Substitutions in a nanobody designed against a molybdopterin synthase catalytic subunit

The target was the catalytic subunit of molybdopterin synthase from Verrucomicrobiales, an enzyme of molybdenum cofactor biosynthesis.

Target sequence: MHKLDLFLSNKALENTDPEWNPQFGAELIFWGVVRKIEKGKIIKGIEYSSYEDMAYKIAKNMSDEAFTKFGDHNAKIIHRIGFVPVCKPSVVLRVSTPHSKSSYQLSEWYLDKIKNTLPIWKKFI

Starting nanobody (VHH) sequence: QVQLQESGGGLVQPGGSLRLSCAASGSLSSLDGLGWYRQPPGKQREWVATITSKGKLFYADSVKGRFAISRDNAKNTVYLQMNDLKPEDTAVYYCNAPKDPEPSWGQGTQVTVSS

Co-folded model of the target and the binder:
């Protein structure tokens, strides 16, 4: 049993409480926030873009792979598109699992996938 | 950082075929989600196809059934086989991967489909 919901948002990120699953006793929430200094340079923010059809197709596949490696879970990724200024969040990841150990493993795994596999491109401004 | 170079474009008649190559300067096994993109004349760059490091294939609806993406890790090369080409496939084709940091976009390879 597993599900990943991906949302690409042009608005400031919100993080509302989910419907809790009676089988899941742990949830881990990660916020990615735009830093002032990137690659040794001061920036004003990050411009994010995505190929949405590609993003949703790839995301559909990701939860199956995660289930095979780490077991039952729900995950939600909300990623901001457009300009995100310094000190504002660009992404929130929520991972709900039966027990806490797998929530840490899955969160690390999903963050790597957001960074290196999801087609979300960034440009420092 | 891995550098990517496109080749294999050209002029072809409608219904024809071409095979594009994307050569990498480093190991492809470190790149997940390597794929092809195209920019038609006067339009924004759009996604075409992606192959993951585990060999999963994804296609835009407009090319599914006509194009095939593949990978040769020994040659550090990703291919795009384009069959049943149509005038709307005319574009500069690029390869890239959504990686942090993102590889730079190259000059691409021109594909022109005209009667």
């Amino acid at each position: 049993m597993h599900k990943l919901d991906l949302f690409l948002s042009n608005k400031a990120l919100e993080n509302t409480d989910p419907e809790w699953n009676p089988q899941f006793g742990a949830e881990l929430i990660f916020w990615g926030v735009v830093r002032k200094i990137e690659k040794g340079k001061i920036i004003k923010g990050i411009e994010y873009s995505s190929y949405e059809d590609m993003a949703y197709k790839i995301a559909k596949n990701m939860s199956d792979e995660a289930f095979t490696k780490f077991g039952d879970h729900n995950a939600k990724i909300i990623h901001r598109i457009g300009f995100v200024p310094v000190c504002k969040p660009s992404v929130v990841l929520r991972v709900s699992t039966p027990h806490s150990k797998s929530s840490y493993q899955l969160s690390e795994w999903y963050l790597d996938k957001i960074k290196n596999t999801l087609p979300i491109w960034k440009k420092f401004i | 950082q891995v550098q990517l170079q496109e080749s294999g474009g050209g002029l072809v008649q409608p219904g024809g075929s071409l095979r594009l190559s994307c050569a990498a300067s480093g190991s492809l096994s470190s790149l997940d989600g390597l794929g092809w993109y195209r920019q038609p004349p006067g339009k924004q760059r759009e996604w075409v196809a992606t192959i993951t490091s585990k060999g999963k294939l994804f296609y835009a609806d407009s090319v599914k059934g006509r194009f095939a993406i593949s990978r040769d890790n020994a040659k550090n090369t990703v291919y795009l086989q384009m069959n049943d080409l149509k005038p709307e496939d005319t574009a500069v084709y690029y390869c890239n991967a959504p990686k942090d940091p993102e590889p730079s976009w190259g000059q691409g390879t021109q594909v022109t489909v005209s009667s």

The site on the target combined a helical stretch that included Met54, Lys57, Ile58 and Glu65, a second one from Lys113 to Thr117, and strand residues such as Tyr51, Trp121 and Lys122. It offered exposed hydrophobic side chains bordered by several lysines. Numbering runs sequentially along each chain and follows no antibody scheme.

All structures and binding effects described here came from computation, and none was measured. Each variant was built on and compared with the parent, meaning the best design up to that point.

1. With Lys99Asn in place, the binder was predicted to underperform the parent by a wide margin. Lys99, in the binder's CDR3, had only grazed the target's Lys115 and Asn116, yet the variant could not be placed on the target with confidence. Such light contacts did not explain the loss, though the lysine may have helped shape the loop.

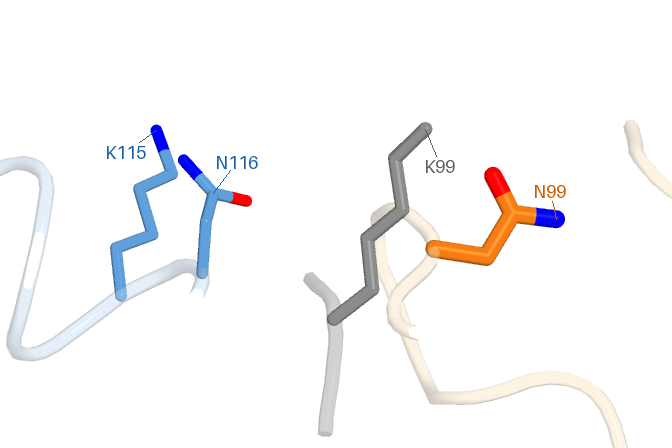
Lys99Asn laid onto the parent's pose near the target's Lys115 and Asn116, with the old side chain in gray, the new one in orange and target residues in blue. Each close-up shows one of several predicted models, with close polar atoms joined by dashes; the discussion ignores those that don't recur across predictions.

2. The Pro98Arg form of the binder was predicted to grip the target far less tightly. Pro98, also in CDR3, had rested against the target's Pro119 and Trp121, and with arginine there was no reliable pose. Proline restrains the backbone and presents a compact nonpolar ring, so a long, charged replacement may have spoiled both the loop's shape and its fit.

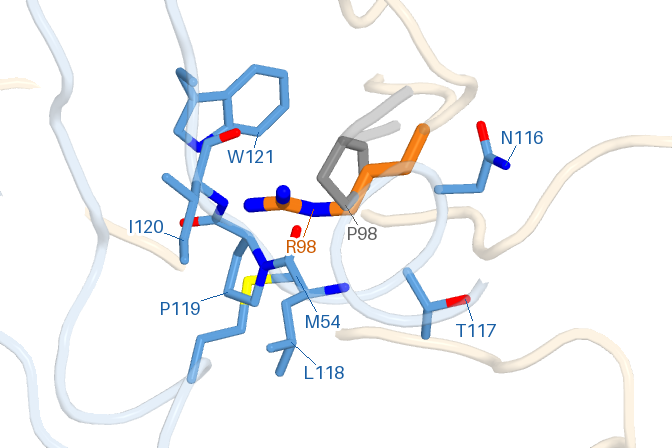
Pro98Arg laid onto the parent's pose, with target residues including Pro119 and Trp121.

3. With Pro98Tyr, the binder likely ranked far below the parent in predicted binding. Tyrosine can in principle stack on a tryptophan, but no trustworthy complex emerged to replace the proline's packing on the target's Pro119 and Trp121. This suggested that charge was not the whole problem with arginine, and that size or backbone restraint mattered.

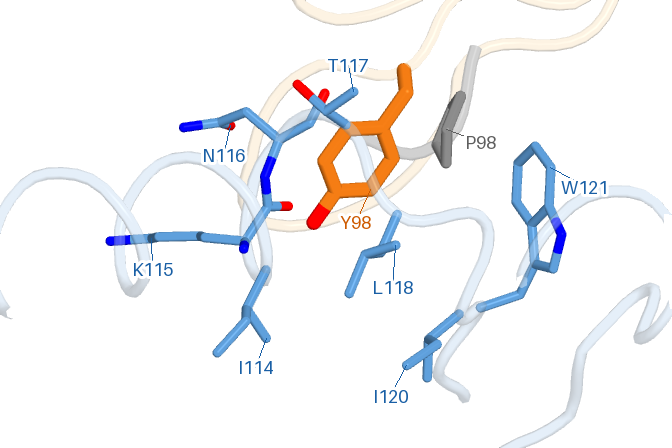
Pro98Tyr laid onto the parent's pose, with target residues including Thr117, Leu118 and Trp121.

4. Pro101Met was likely a large improvement in predicted binding. This CDR3 proline had barely reached the target's Lys39, whereas methionine packed against the target's Lys122 and Phe124. The neighbouring binder residues also gained backbone hydrogen bonds, Lys99 to the target's Trp121, and Asp100 and Glu102 to its Lys122, although the binder's Tyr37 lost contact with Trp121. Replacing proline probably freed the loop to lie along the target's strand while adding a flexible hydrophobic side chain. This variant became the parent.

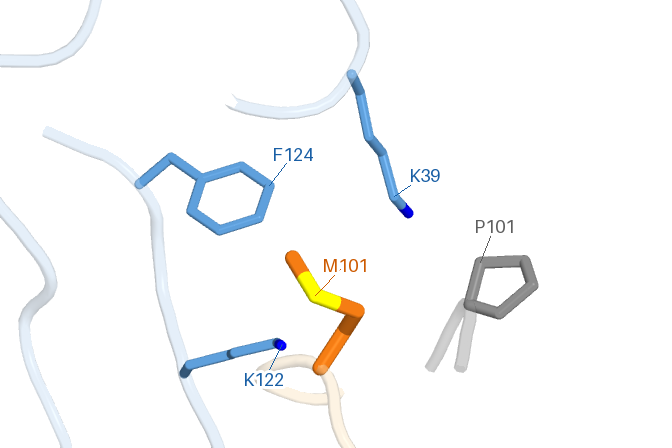
Pro101Met, with the old binder laid onto the new pose beside the target's Lys39, Lys122 and Phe124.

5. Given Phe58Met and Lys99Arg together, the binder was expected to bind the target less strongly. In CDR2, Phe58 had lain on the target's Lys57 and Ile58, while methionine touched Ile58 and Asn61. Arg99 kept the backbone hydrogen bond to the target's Trp121 but dropped the lysine's packing on Asn116. The binder's Lys54 gained a salt bridge to the target's Glu65, and its Thr50 came off the target's Met54. A flat ring may have covered the helix better than methionine, but either substitution could have caused the decline.

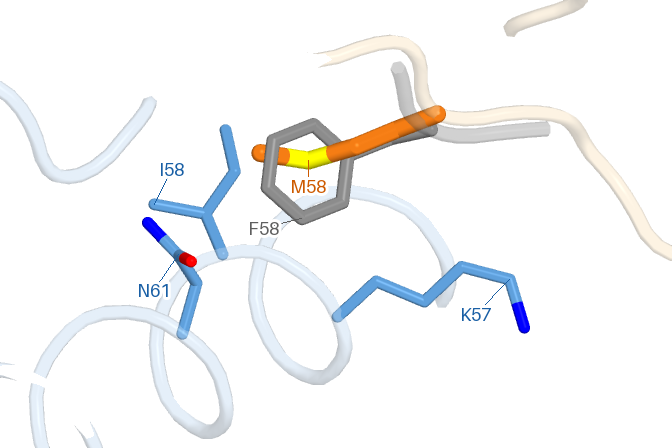
Phe58Met beside the target's Lys57, Ile58 and Asn61.

6. The variant with Asp100Asn and Glu102Pro bound the target far worse in the prediction. Both original CDR3 residues had made backbone hydrogen bonds with the target's Lys122, and they had packed on Lys122 and Lys123 respectively. The variant had no dependable pose. It removed negative charge beside lysines and introduced a proline, which has no backbone NH to donate. Either could have disrupted the pairing with the strand.

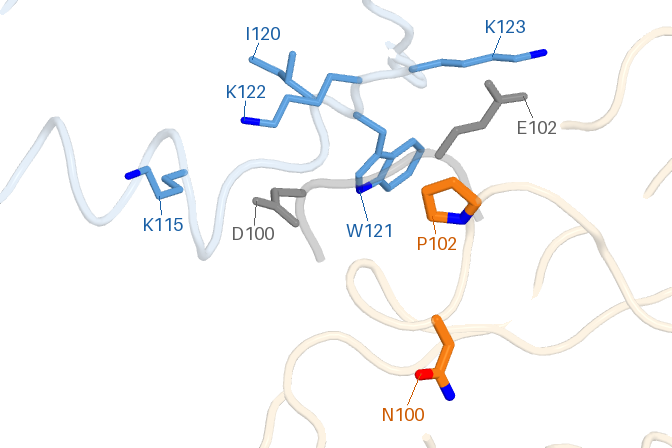
Asp100Asn and Glu102Pro laid onto the parent's pose, with target residues including Trp121, Lys122 and Lys123.

7. With Asp100Met in place, the binder appeared to underperform the parent in modelled binding. Aspartate had packed on the target's Lys122 and bonded to its backbone, but methionine made no lasting contact. The binder also lost the backbone bonds from Lys99 and Glu102, and Met101 left the target's Phe124. Regained contacts, including a hydrogen bond from the binder's Asp32 to the target's Thr117, did not compensate. The aspartate seemed to help hold the surrounding loop against the target.

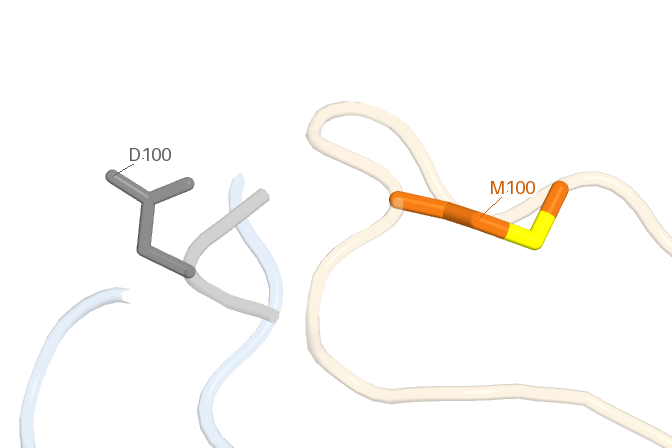
Asp100Met, with the old binder laid onto the new pose and no target residue near enough to be drawn.

8. The Pro98Leu form was predicted to hold the target much less tightly. The proline had been packed on the target's Trp121, and leucine left the binder without a convincing pose. Hydrophobicity alone was apparently not enough, which again pointed to proline's compact shape or its restraint of the backbone.

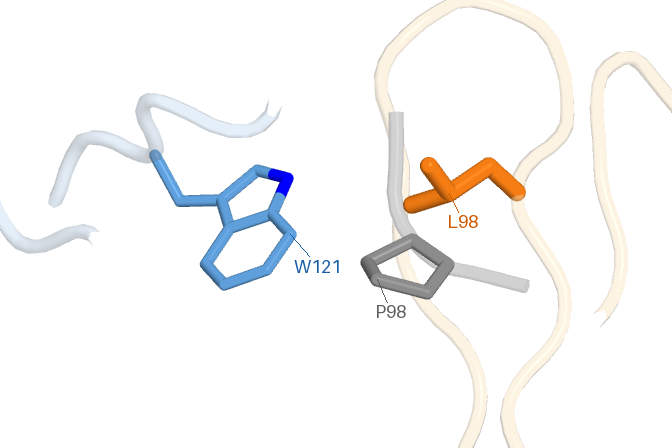
Pro98Leu laid onto the parent's pose next to the target's Trp121.

9. With Lys56Thr, the binder likely ranked above the parent in predicted binding. This CDR2 lysine had only brushed the target's Asn61, and threonine made no persistent contact, so the contacts did not explain the gain. Removing a positive charge near a lysine-rich surface was one possible reason. Lys56Thr was carried forward alongside Pro101Met.

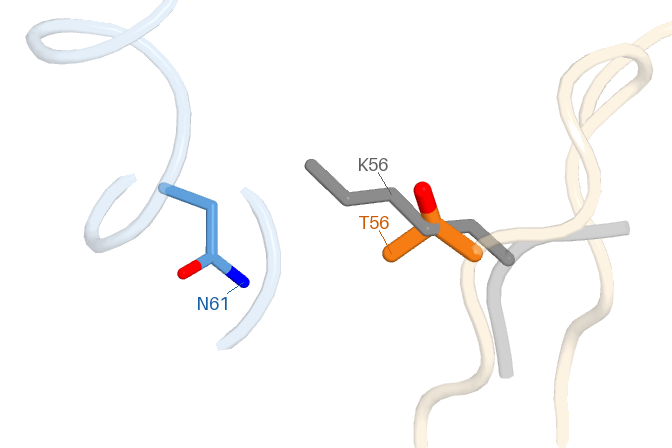
Lys56Thr near the target's Asn61.

10. Gly33Leu was likely a wash for predicted binding. Glycine, in CDR1, had made no steady contact, while leucine reached the target's Thr117, Leu118, Pro119 and Trp121. There was evidently room for a side chain in the model, but the added packing may have been offset by strain or by the loss of glycine's backbone freedom. The parent stayed as it was.

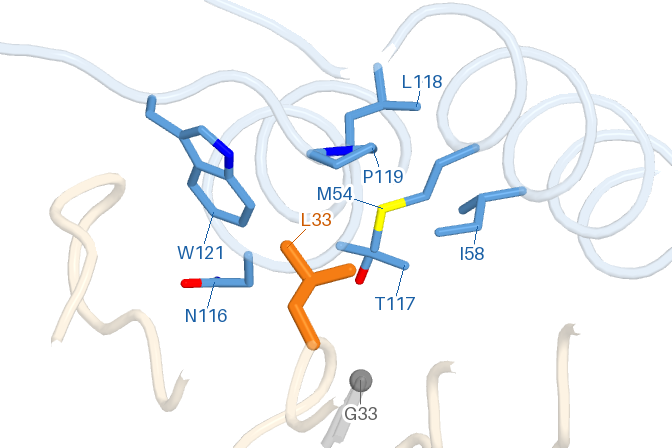
Gly33Leu among target residues including Thr117, Leu118, Pro119 and Trp121.

11. Given Asp100Ala, the binder was expected to bind far less strongly. In this parent, Asp100 had formed both a salt bridge and a backbone hydrogen bond with the target's Lys122. Alanine kept neither, and new packing of the binder's Pro98 on the target's Pro119 did not make up for them. Since small and large nonpolar replacements had both lost contact, the carboxylate probably mattered, through its charge or by positioning the backbone.

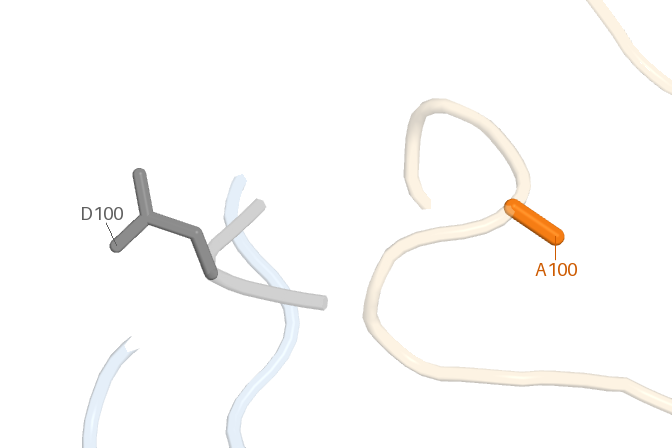
Asp100Ala, with the old binder laid onto the new pose and no target residue within drawing range.

12. The variant with Asp32Ala and Phe58Thr bound much worse in the prediction. Asp32, in CDR1, had made only slight contact with the target's Thr117 in this parent, while Phe58 had covered the target's Lys57, Ile58 and Asn61. No confident complex remained. Losing the broad aromatic surface was a plausible cause, but it could not be separated from losing the aspartate.

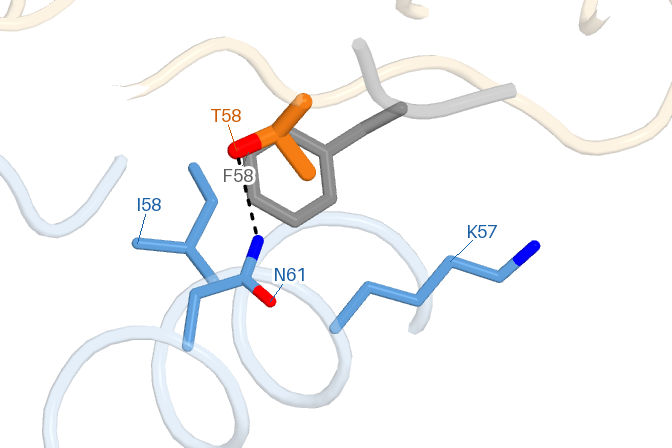
Phe58Thr laid onto the parent's pose beside the target's Lys57, Ile58 and Asn61.

13. With Lys99Arg and Glu102Asn in place, the binder appeared to fall far short of the parent in modelled binding. The binder's position 99 shifted from grazing the target's Asn116 and Trp121 to grazing Ile120 and Trp121. Asn102 kept the glutamate's backbone bond to the target's Lys122 and its packing on Lys123. These small differences did not account for the drop. Losing a negative charge near the lysines may have contributed, but arginine at 99 had also been part of an earlier setback.

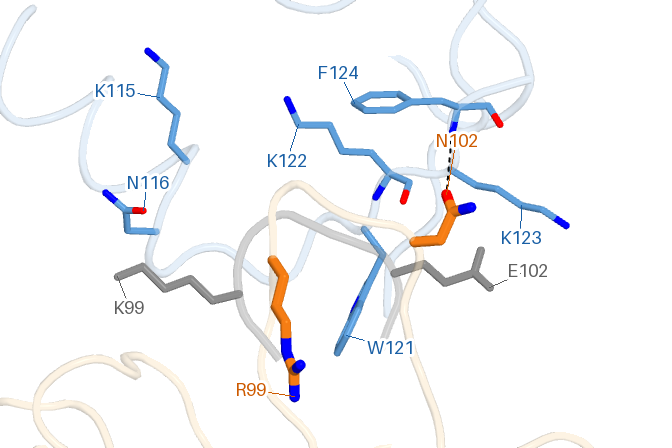
Glu102Asn and Lys99Arg, with target residues including Asn116, Trp121, Lys122 and Lys123.

14. The form carrying Leu28Ile and Thr50Met was predicted to grip the target more tightly. Neither leucine nor isoleucine at CDR1 position 28 made steady contact. In CDR2, Thr50 had touched only the target's Met54, whereas the longer methionine reached Ile58 as well. The binder's Met101 also gained packing on the target's His79. Better coverage of the hydrophobic helix face was a reasonable explanation, although neither substitution was tested alone. Both passed into the new parent.

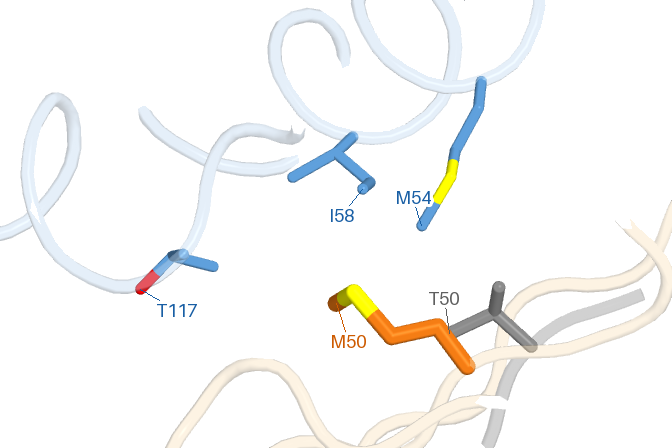
Thr50Met beside the target's Met54, Ile58 and Thr117.

15. With Asp32Asn and Pro103Gly, the binder likely ranked far below the parent in predicted binding. Asp32 had by now formed a salt bridge with the target's Lys113 and a hydrogen bond with Thr117, while neutral asparagine barely met Asn116. Pro103, in CDR3, had packed on the target's Trp121, and glycine made no stable contact. The binder's Asp100 also lost a backbone bond to the target's Asn116, and Met101 came off the target's Tyr48 and His79. A lost charge pair and a looser loop were both plausible causes.

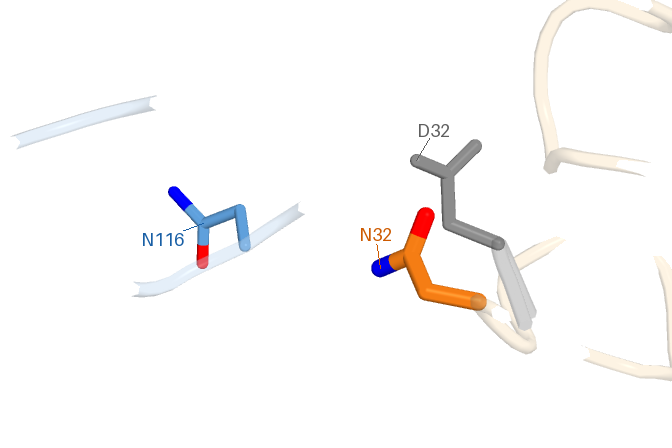
Asp32Asn, with the old binder laid onto the new pose near the target's Asn116.

16. Pro98Phe was likely a setback for predicted binding. Phenylalanine kept the proline's contact with the target's Trp121 and added Asn116 and Thr117. However, the binder's Asp32 lost its salt bridge to Lys113 and its hydrogen bond to Thr117, and the binder's Lys54 lost its salt bridge to the target's Glu65. The larger ring seemed to shift the binder, gaining local packing at the cost of polar interactions elsewhere.

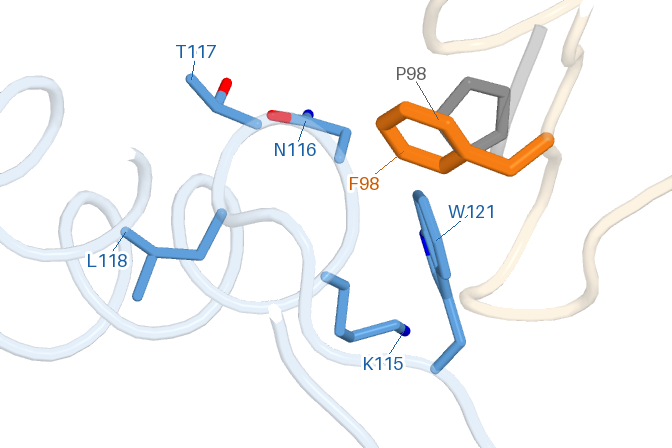
Pro98Phe, with target residues including Asn116, Thr117 and Trp121.

The best design overall was variant 14, which carried Leu28Ile, Thr50Met, Lys56Thr and Pro101Met. It was predicted to bind far better than the starting nanobody, with a confidently modelled interface.

Final nanobody sequence: QVQLQESGGGLVQPGGSLRLSCAASGSISSLDGLGWYRQPPGKQREWVAMITSKGTLFYADSVKGRFAISRDNAKNTVYLQMNDLKPEDTAVYYCNAPKDMEPSWGQGTQVTVSS

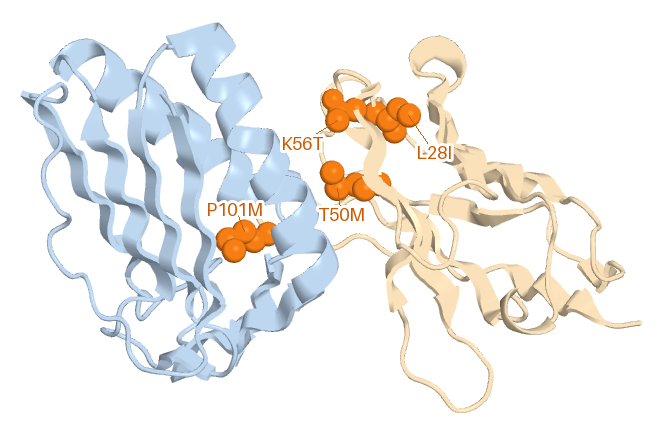
The whole final complex, with the target in pale blue, the binder in pale orange and the side chains that differ from the start as orange spheres.

The predictions favored a binder that covered the target's hydrophobic patches closely. In the final model, the binder's Tyr37, Trp47, Met50 and Phe58 spread over the target's Tyr51, Met54, Lys57 and Ile58, while its Tyr37, Pro98, Pro103 and Trp105 surrounded the target's Trp121. Methionine at binder position 101 gave the largest gain. It ended up against the target's Tyr48, His79, Lys115, Ile120 and Lys122, with backbone bonds to both lysines.

Around that core, the models favored acidic side chains near the target's lysines. The binder's Asp32 paired with Lys113, Asp61 with Lys57 and Glu102 with Lys39, while the binder's Lys54 met the target's Glu65. Aspartate was preferred at binder position 100 even though its final contacts ran through the backbone, and threonine was preferred to lysine at 56.

The clearest things to avoid, by these predictions, were larger residues in place of the binder's Pro98, nonpolar residues at 100 and asparagine at 99. Keeping Asp32, Phe58, Glu102 and Pro103, and avoiding arginine at 99, also looked prudent, although that evidence came only from paired substitutions. Extra contacts alone did not improve predicted binding at positions 33 or 98. New packing was favored when it came with a CDR3 backbone well seated on the target.